# Minibinder contacts on very short patch repair endonuclease

The target was bacterial very short patch repair endonuclease, which nicks DNA at T:G mismatches. The binding site spanned its N-terminal tail, the adjoining helix and an aromatic patch, with basic residues nearby.

Target sequence: MSDNLTPEQRSYCMSRIKGKDTSPEVRMRSALHRKGLRFRKHVKELPGKPDIVFSKARVVVFVDGDFWHGYRLPAWENKISDFWKEKISKNRERDAGNDRRLCEMGWTVIRLWQHEVRKDFENCIERVHAILKEKLDQ

Starting minibinder, 91 residues: SELSREEKFELTLDLIDPVEFLRKFYKEEFEEAIKKGEPKEKITKMYEGMVEALEFVIDAFKKLGLKELAEEVEKFLKKVNKKYEEFLKQQ

Predicted starting complex, target first:
């Protein structure tokens, strides 16, 4: 018995591994909703199909997975195949292109990392809220 | 030396991230490539990449004593293998 995760930690990990929608973006949407903010989710007609869209403020929020940022085991980092390195590189190029297109269309783009949302949740919420207030108060 | 509970939890999350990515990749790219009739060589490369990454994660979870998590990733790997076998039968 070398497993020392708490029951809550284990349940969270299992839920994520199974692909259940318990992700940081769901938590983020719930918090924004409680602040009375109106948004659409997964607007497919916008570049990158943003997770959260504030149409009036013209703000989009992405919650990006940490996978390509190197928060993996040291052994994992040394074993990423050329296939995955190329795929991650193409994803980054696509994201940059989508950000440019969104900006050209008049959108403000906020990208939050999953680890930021997990570890510094209230700061992420306040950052989004502050930007929305700025855009709406113009 | 042994990992603290918090270190083990963070390491576990680092191993979960690729699994979540691969579920999205499976659904949005691998299955779509098969549906679109993409070249066999491309589909095989996608398959082999997913297997390599999933086997790494399974082994890491086993070494960390996280057998239940490893078993759940093994279920996903089995799904990936089954889909690829079905694809090969259609060739």

All structures and binding effects described here were computed, and none was measured. Each mutant was made from and compared with the parent, meaning the best design at that point. Mutations always refer to the binder.

## The target's N-terminal helix and tail

The mutant p.Glu20Asp + p.Lys45Arg was predicted to be tolerated, scoring about level with the parent, which was kept. The shorter Asp20 retained the salt bridge to target Arg16 but lost the packing against it, suggesting that this packing was dispensable. Binder Arg45 settled against target Phe83 without evident benefit.

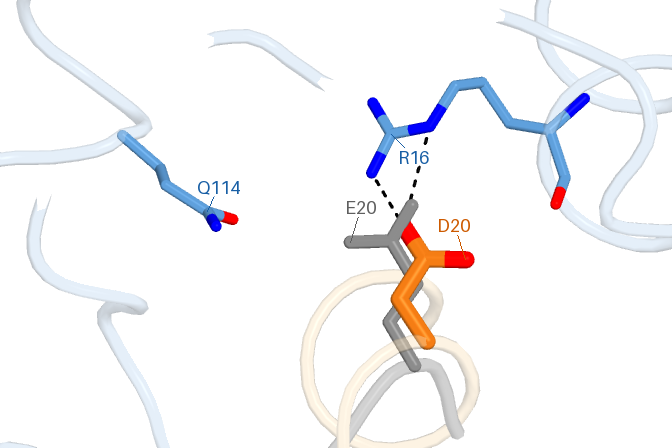
Close-up of p.Glu20Asp, with the old side chain gray, the new one orange, and target Arg16 and Gln114 blue. These views use one predicted model apiece and draw its polar contacts as dashes; the text follows the consensus of the predictions, so the two can differ.

The pair p.Leu69Asp + p.Val73Glu scored far below the parent and was discarded. On binder helix 3, Leu69 had covered target Cys13, Met14 and Ile17, and Val73 had also met Ile17. The mutant could not be placed reliably, probably because burying carboxylates against such a nonpolar surface is costly.

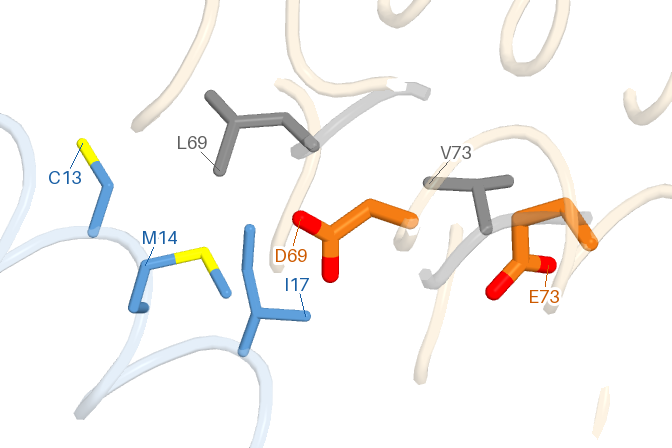
The mutations p.Leu69Asp + p.Val73Glu beside target Cys13, Met14 and Ile17.

With p.Lys8Asp + p.Gly65Asn, the score hardly moved and the parent stayed. Binder Lys8 had only grazed the tail, whereas Asp8 packed against target Asn4 and hydrogen-bonded to it. Binder position 65 remained peripheral. An exposed hydrogen bond may have offered little over one to water.

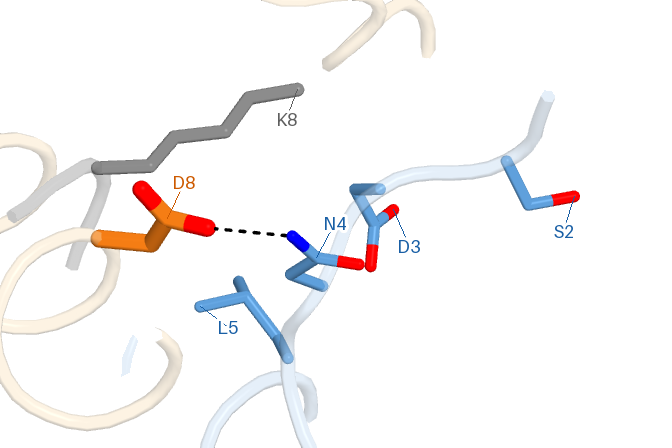
The mutation p.Lys8Asp with target Ser2, Asp3, Asn4 and Leu5.

## Binder helix 1 and its neighbors

The combination p.Leu3Ala + p.Leu13Lys + p.Phe21Tyr + p.Gly65Phe was predicted to be neutral and was not adopted. Binder Tyr21 added target Trp68 to its aromatic partners, and Phe65 reached target Met1 and Asp3. Binder Lys13 kept leucine's contact with target Tyr12 but not Arg118, while Ala3 made no lasting contact. Gains and losses may have cancelled.

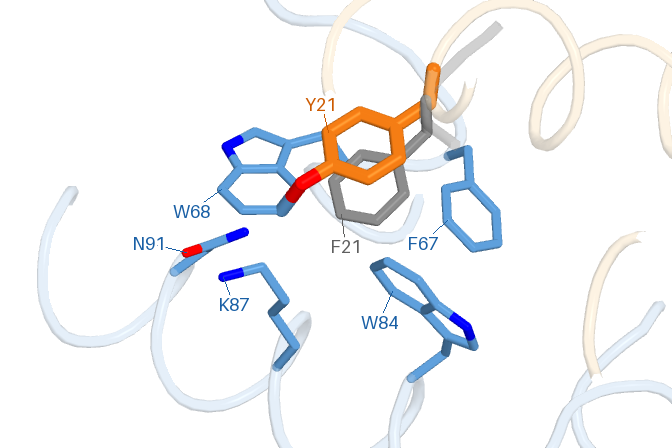
The mutation p.Phe21Tyr among target Phe67, Trp68 and Trp84.

Next, p.Arg5Gln + p.Phe25Tyr scored about the same as the parent, leaving it in place. Binder Gln5 preserved the hydrogen bond to the backbone of target Asn4 and traded packing on Thr6 for a hydrogen bond to Gln9. Binder Tyr25 held target Phe83 but released Trp84 and Lys87, suggesting some latitude at both ends of the helix.

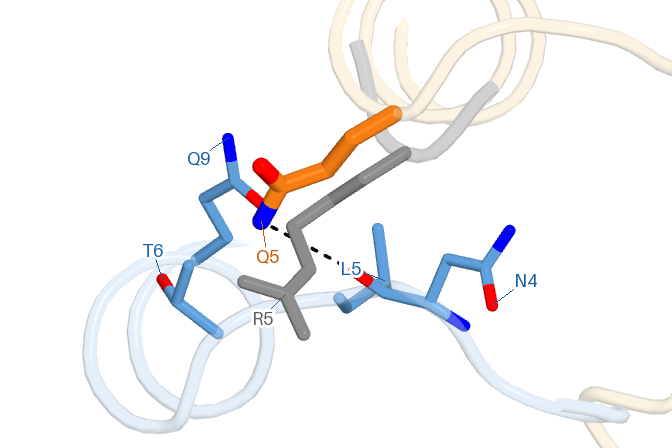
The mutation p.Arg5Gln near target Asn4, Thr6 and Gln9.

The mutant p.Lys8Asn + p.Phe9Ala + p.Phe25His + p.Met46Leu was inferior by the score and was dropped. No dependable binding geometry emerged. In the parent, Phe9 had lain against target Leu5, Gln9, Tyr12 and Cys13, and Phe25 against target Phe83, Trp84 and Lys87, while the other two positions were marginal. Losing those phenyl rings was a plausible cause, though neither change was isolated.

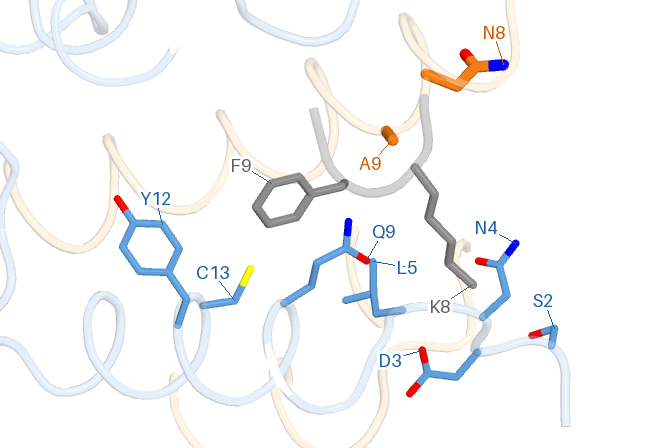
The mutations p.Lys8Asn + p.Phe9Ala, overlaid on the parent's pose, with target Asn4, Leu5, Gln9, Tyr12 and Cys13.

The pair p.Phe9Ile + p.Leu69Ile was predicted to be damaging, so the parent remained. Binder Ile9 merely brushed the target, and Ile69 kept target Ile17 but lost Cys13 and Met14. Hydrophobicity alone seemed insufficient, since beta-branched isoleucine reproduced neither phenylalanine's reach nor leucine's shape.

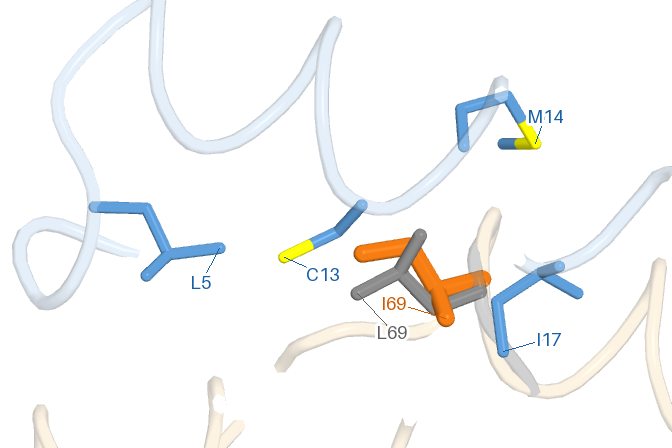
The mutation p.Leu69Ile facing target Cys13, Met14 and Ile17.

For p.Lys8Glu + p.Arg23Lys + p.Phe25Tyr + p.Phe56Trp, the prediction was essentially unchanged, and none was retained. Binder Glu8 gained a hydrogen bond to the backbone of target Asn4 but approached the like-charged Asp3. The conservative swaps preserved some or all of their contacts: Lys23 with the target's Ile17 backbone, Tyr25 with its Trp84, and Trp56 with its Trp76 and Lys79.

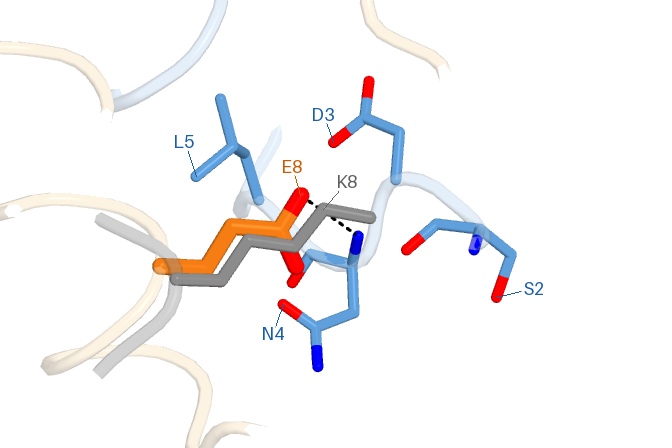
The mutation p.Lys8Glu alongside target Asp3 and Asn4.

## The aromatic patch and the surface around target Ile17

The mutant p.Pro18Lys + p.Leu66Gln scored above the parent and replaced it. Binder Pro18 had simply rested on target Phe67. Lys18 kept that contact, reached target Trp76 and hydrogen-bonded to the backbones of Phe67 and His69. Binder Asp17 gained a salt bridge to target Arg118, and Gln66 stayed against target Leu5. Removing proline may also have steadied helix 1, but the two mutations were not tested separately.

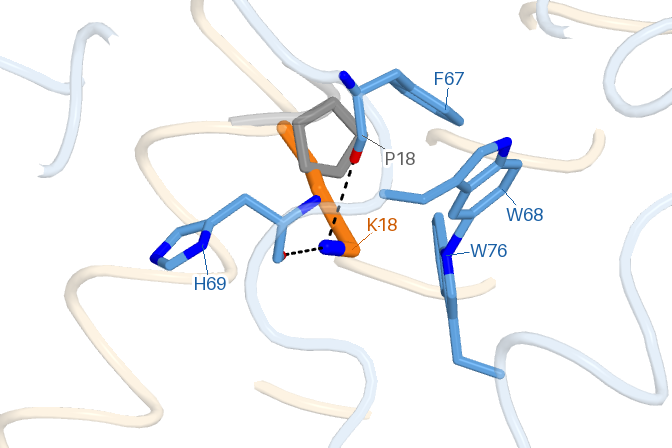
The mutation p.Pro18Lys with target Phe67, His69 and Trp76.

On this new parent, p.Ile16Phe + p.Phe61Val was predicted to be severely damaging and was rejected. Binder Ile16 had fitted against target Cys13, Arg16 and Ile17, with binder Phe61 also touching Ile17. The mutant's placement was uncertain, so crowding at position 16 and a cavity at 61 were only possible explanations.

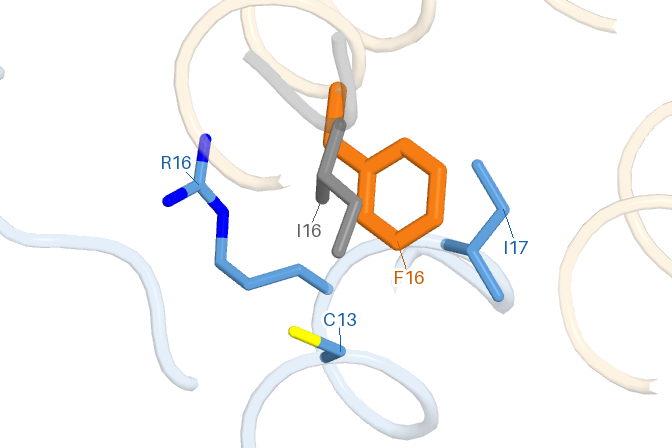
The mutation p.Ile16Phe beside target Cys13, Arg16 and Ile17.

The pair p.Lys18Pro + p.Glu72Leu scored far below the parent and was set aside. Restoring proline removed the lysine's hydrogen bonds, and binder Asp17 lost its bridge to target Arg118. Binder Leu72 still touched target Met14 and Lys18, but left Ile17 and offered no negative charge near that lysine. Either mutation could have contributed.

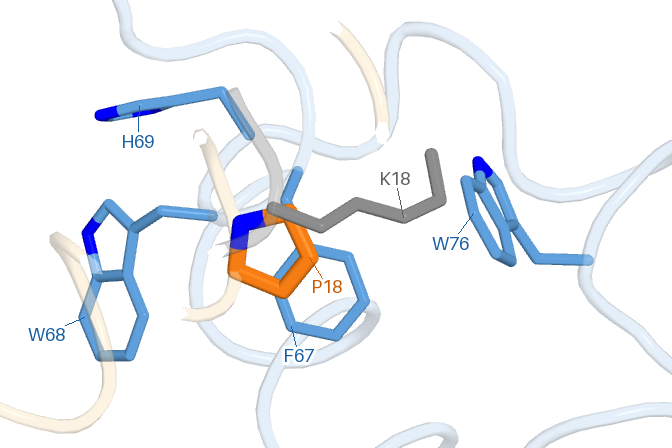
The mutation p.Lys18Pro near target Phe67, His69 and Trp76.

The mutant p.Glu52Asn + p.Val73Asp was greatly inferior by the score and went no further. Binder Asn52 still hydrogen-bonded to target Ser81, now through that residue's backbone, but Asp73 lost valine's contact with target Ile17. As with the earlier Glu73, an acid seemed poorly suited here, although both came with another mutation.

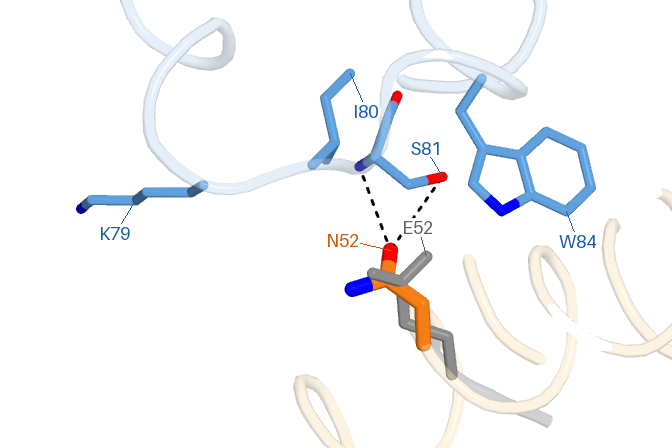
The mutation p.Glu52Asn with target Lys79, Ser81 and Trp84.

The combination p.Phe9Tyr + p.Phe21Ala + p.Glu48Lys + p.Gly49Ala was predicted to be advantageous and became the parent. Binder Tyr9 preserved the ring's contacts, Ala21 touched target Phe67 and Trp68 but no longer Trp84, and Ala49 added packing on target Phe83 and Trp84. Binder position 48 remained outside the interface.

Meanwhile, binder Asp17 exchanged its salt bridges with target Arg16 and Arg118 for hydrogen bonds to the Asp66 and Phe67 backbones, and binder Lys18 lost its bond to Phe67. A closer fit, or alanine's greater helix propensity than glycine, may have helped, but no single mutation could be credited.

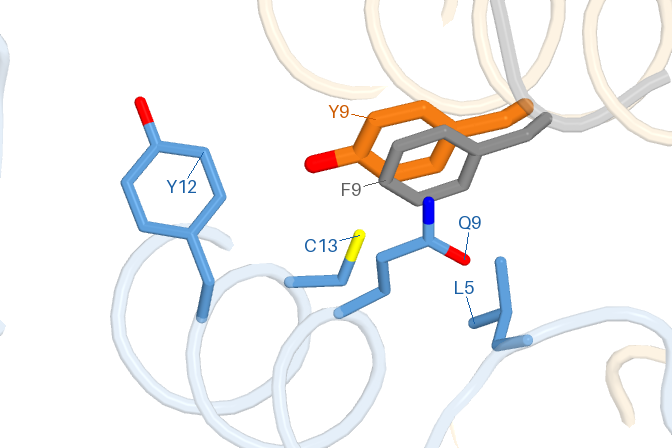
The mutation p.Phe9Tyr among target Leu5, Gln9, Tyr12 and Cys13.

## From target Arg16 to the tail

With p.Glu20Asn + p.Glu41Lys, the design scored far below the parent, which was retained. Neutral Asn20 replaced the salt bridge to target Arg16 with a hydrogen bond to its backbone, and binder Asp17 switched back from backbone bonds to salt bridges. Binder position 41 had no stable target contact either way. Since Asp20 had been tolerated earlier, the lost charge was a likely cause, though an indirect effect of Lys41 remained possible.

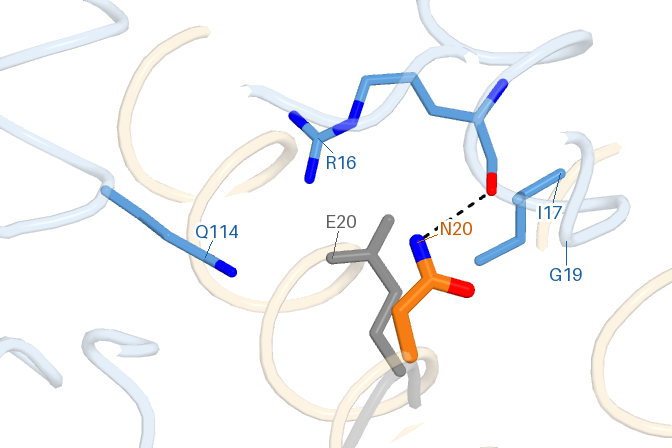
The mutation p.Glu20Asn near target Arg16, Ile17 and Gln114.

The mutant p.Glu2Asn + p.Thr12Ala was superior by the score and was carried forward. Before and after, binder position 2 made no lasting contact and position 12 only skimmed target Cys13, so their own contacts did not explain the gain. Elsewhere, binder Arg5, Glu6 and Tyr9 picked up target Thr6, Gln9 and Tyr12, respectively, perhaps through a small shift of helix 1.

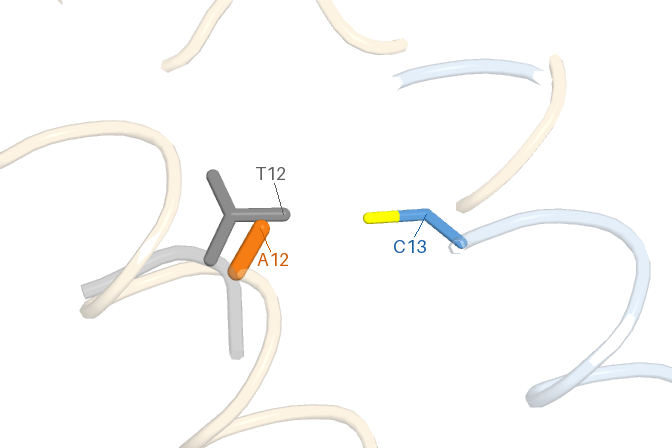
The mutation p.Thr12Ala opposite target Cys13.

The pair p.Tyr9Val + p.Gln66Trp scored below the parent and was not kept. Binder Val9 held target Leu5 and Gln9 but fell short of Tyr12 and Cys13. Binder Trp66 stayed on target Leu5, with its hydrogen bond going to Asn4 instead of Asp3. This fitted a preference for a ring at position 9, without isolating it.

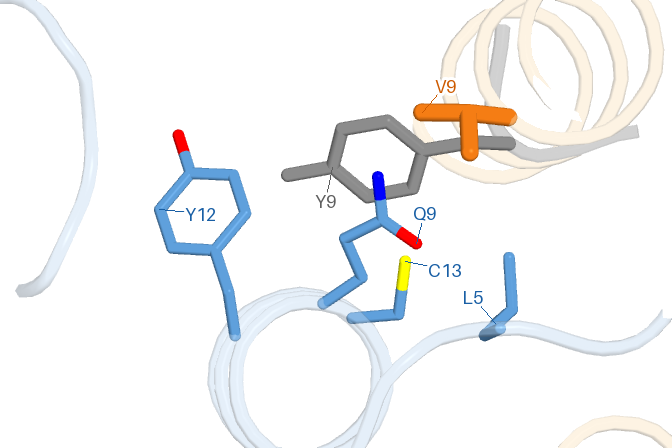
The mutation p.Tyr9Val with target Leu5, Gln9, Tyr12 and Cys13.

## The whole interface

The best design scored far above the start and carried p.Glu2Asn + p.Phe9Tyr + p.Thr12Ala + p.Pro18Lys + p.Phe21Ala + p.Glu48Lys + p.Gly49Ala + p.Leu66Gln.

Final sequence: SNLSREEKYELALDLIDKVEALRKFYKEEFEEAIKKGEPKEKITKMYKAMVEALEFVIDAFKKLGQKELAEEVEKFLKKVNKKYEEFLKQQ

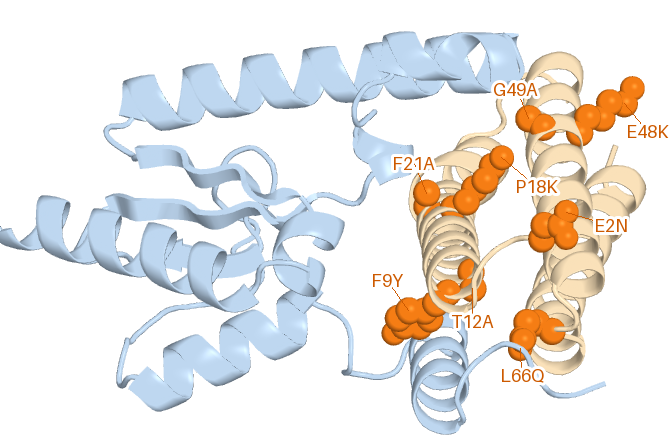
The final complex, with the target pale blue, the binder pale orange and side chains differing from the start as orange spheres.

Because mutations came in groups, preferences at single positions remained inferences. Around target Cys13, Met14 and Ile17, the predictions favored a closely fitted nonpolar cluster of binder Ile16, Phe61, Leu69 and Val73, bordered by Glu72. They also favored an aromatic ring at binder position 9, reaching from target Leu5 to Cys13, and an acid at 20 facing target Arg16.

At the target's Phe67, Trp68, Phe83 and Trp84 patch, the preferred binder combined Lys18 and Phe25 with alanines at 21 and 49. Extra tail contacts from binder positions 8 and 65 brought no clear predicted gain. The changes to avoid, by these predictions, were acids at 69 or 73, smaller aliphatic residues at 9, proline at 18, loss of the negative charge at 20, and shifting bulk from position 61 to 16.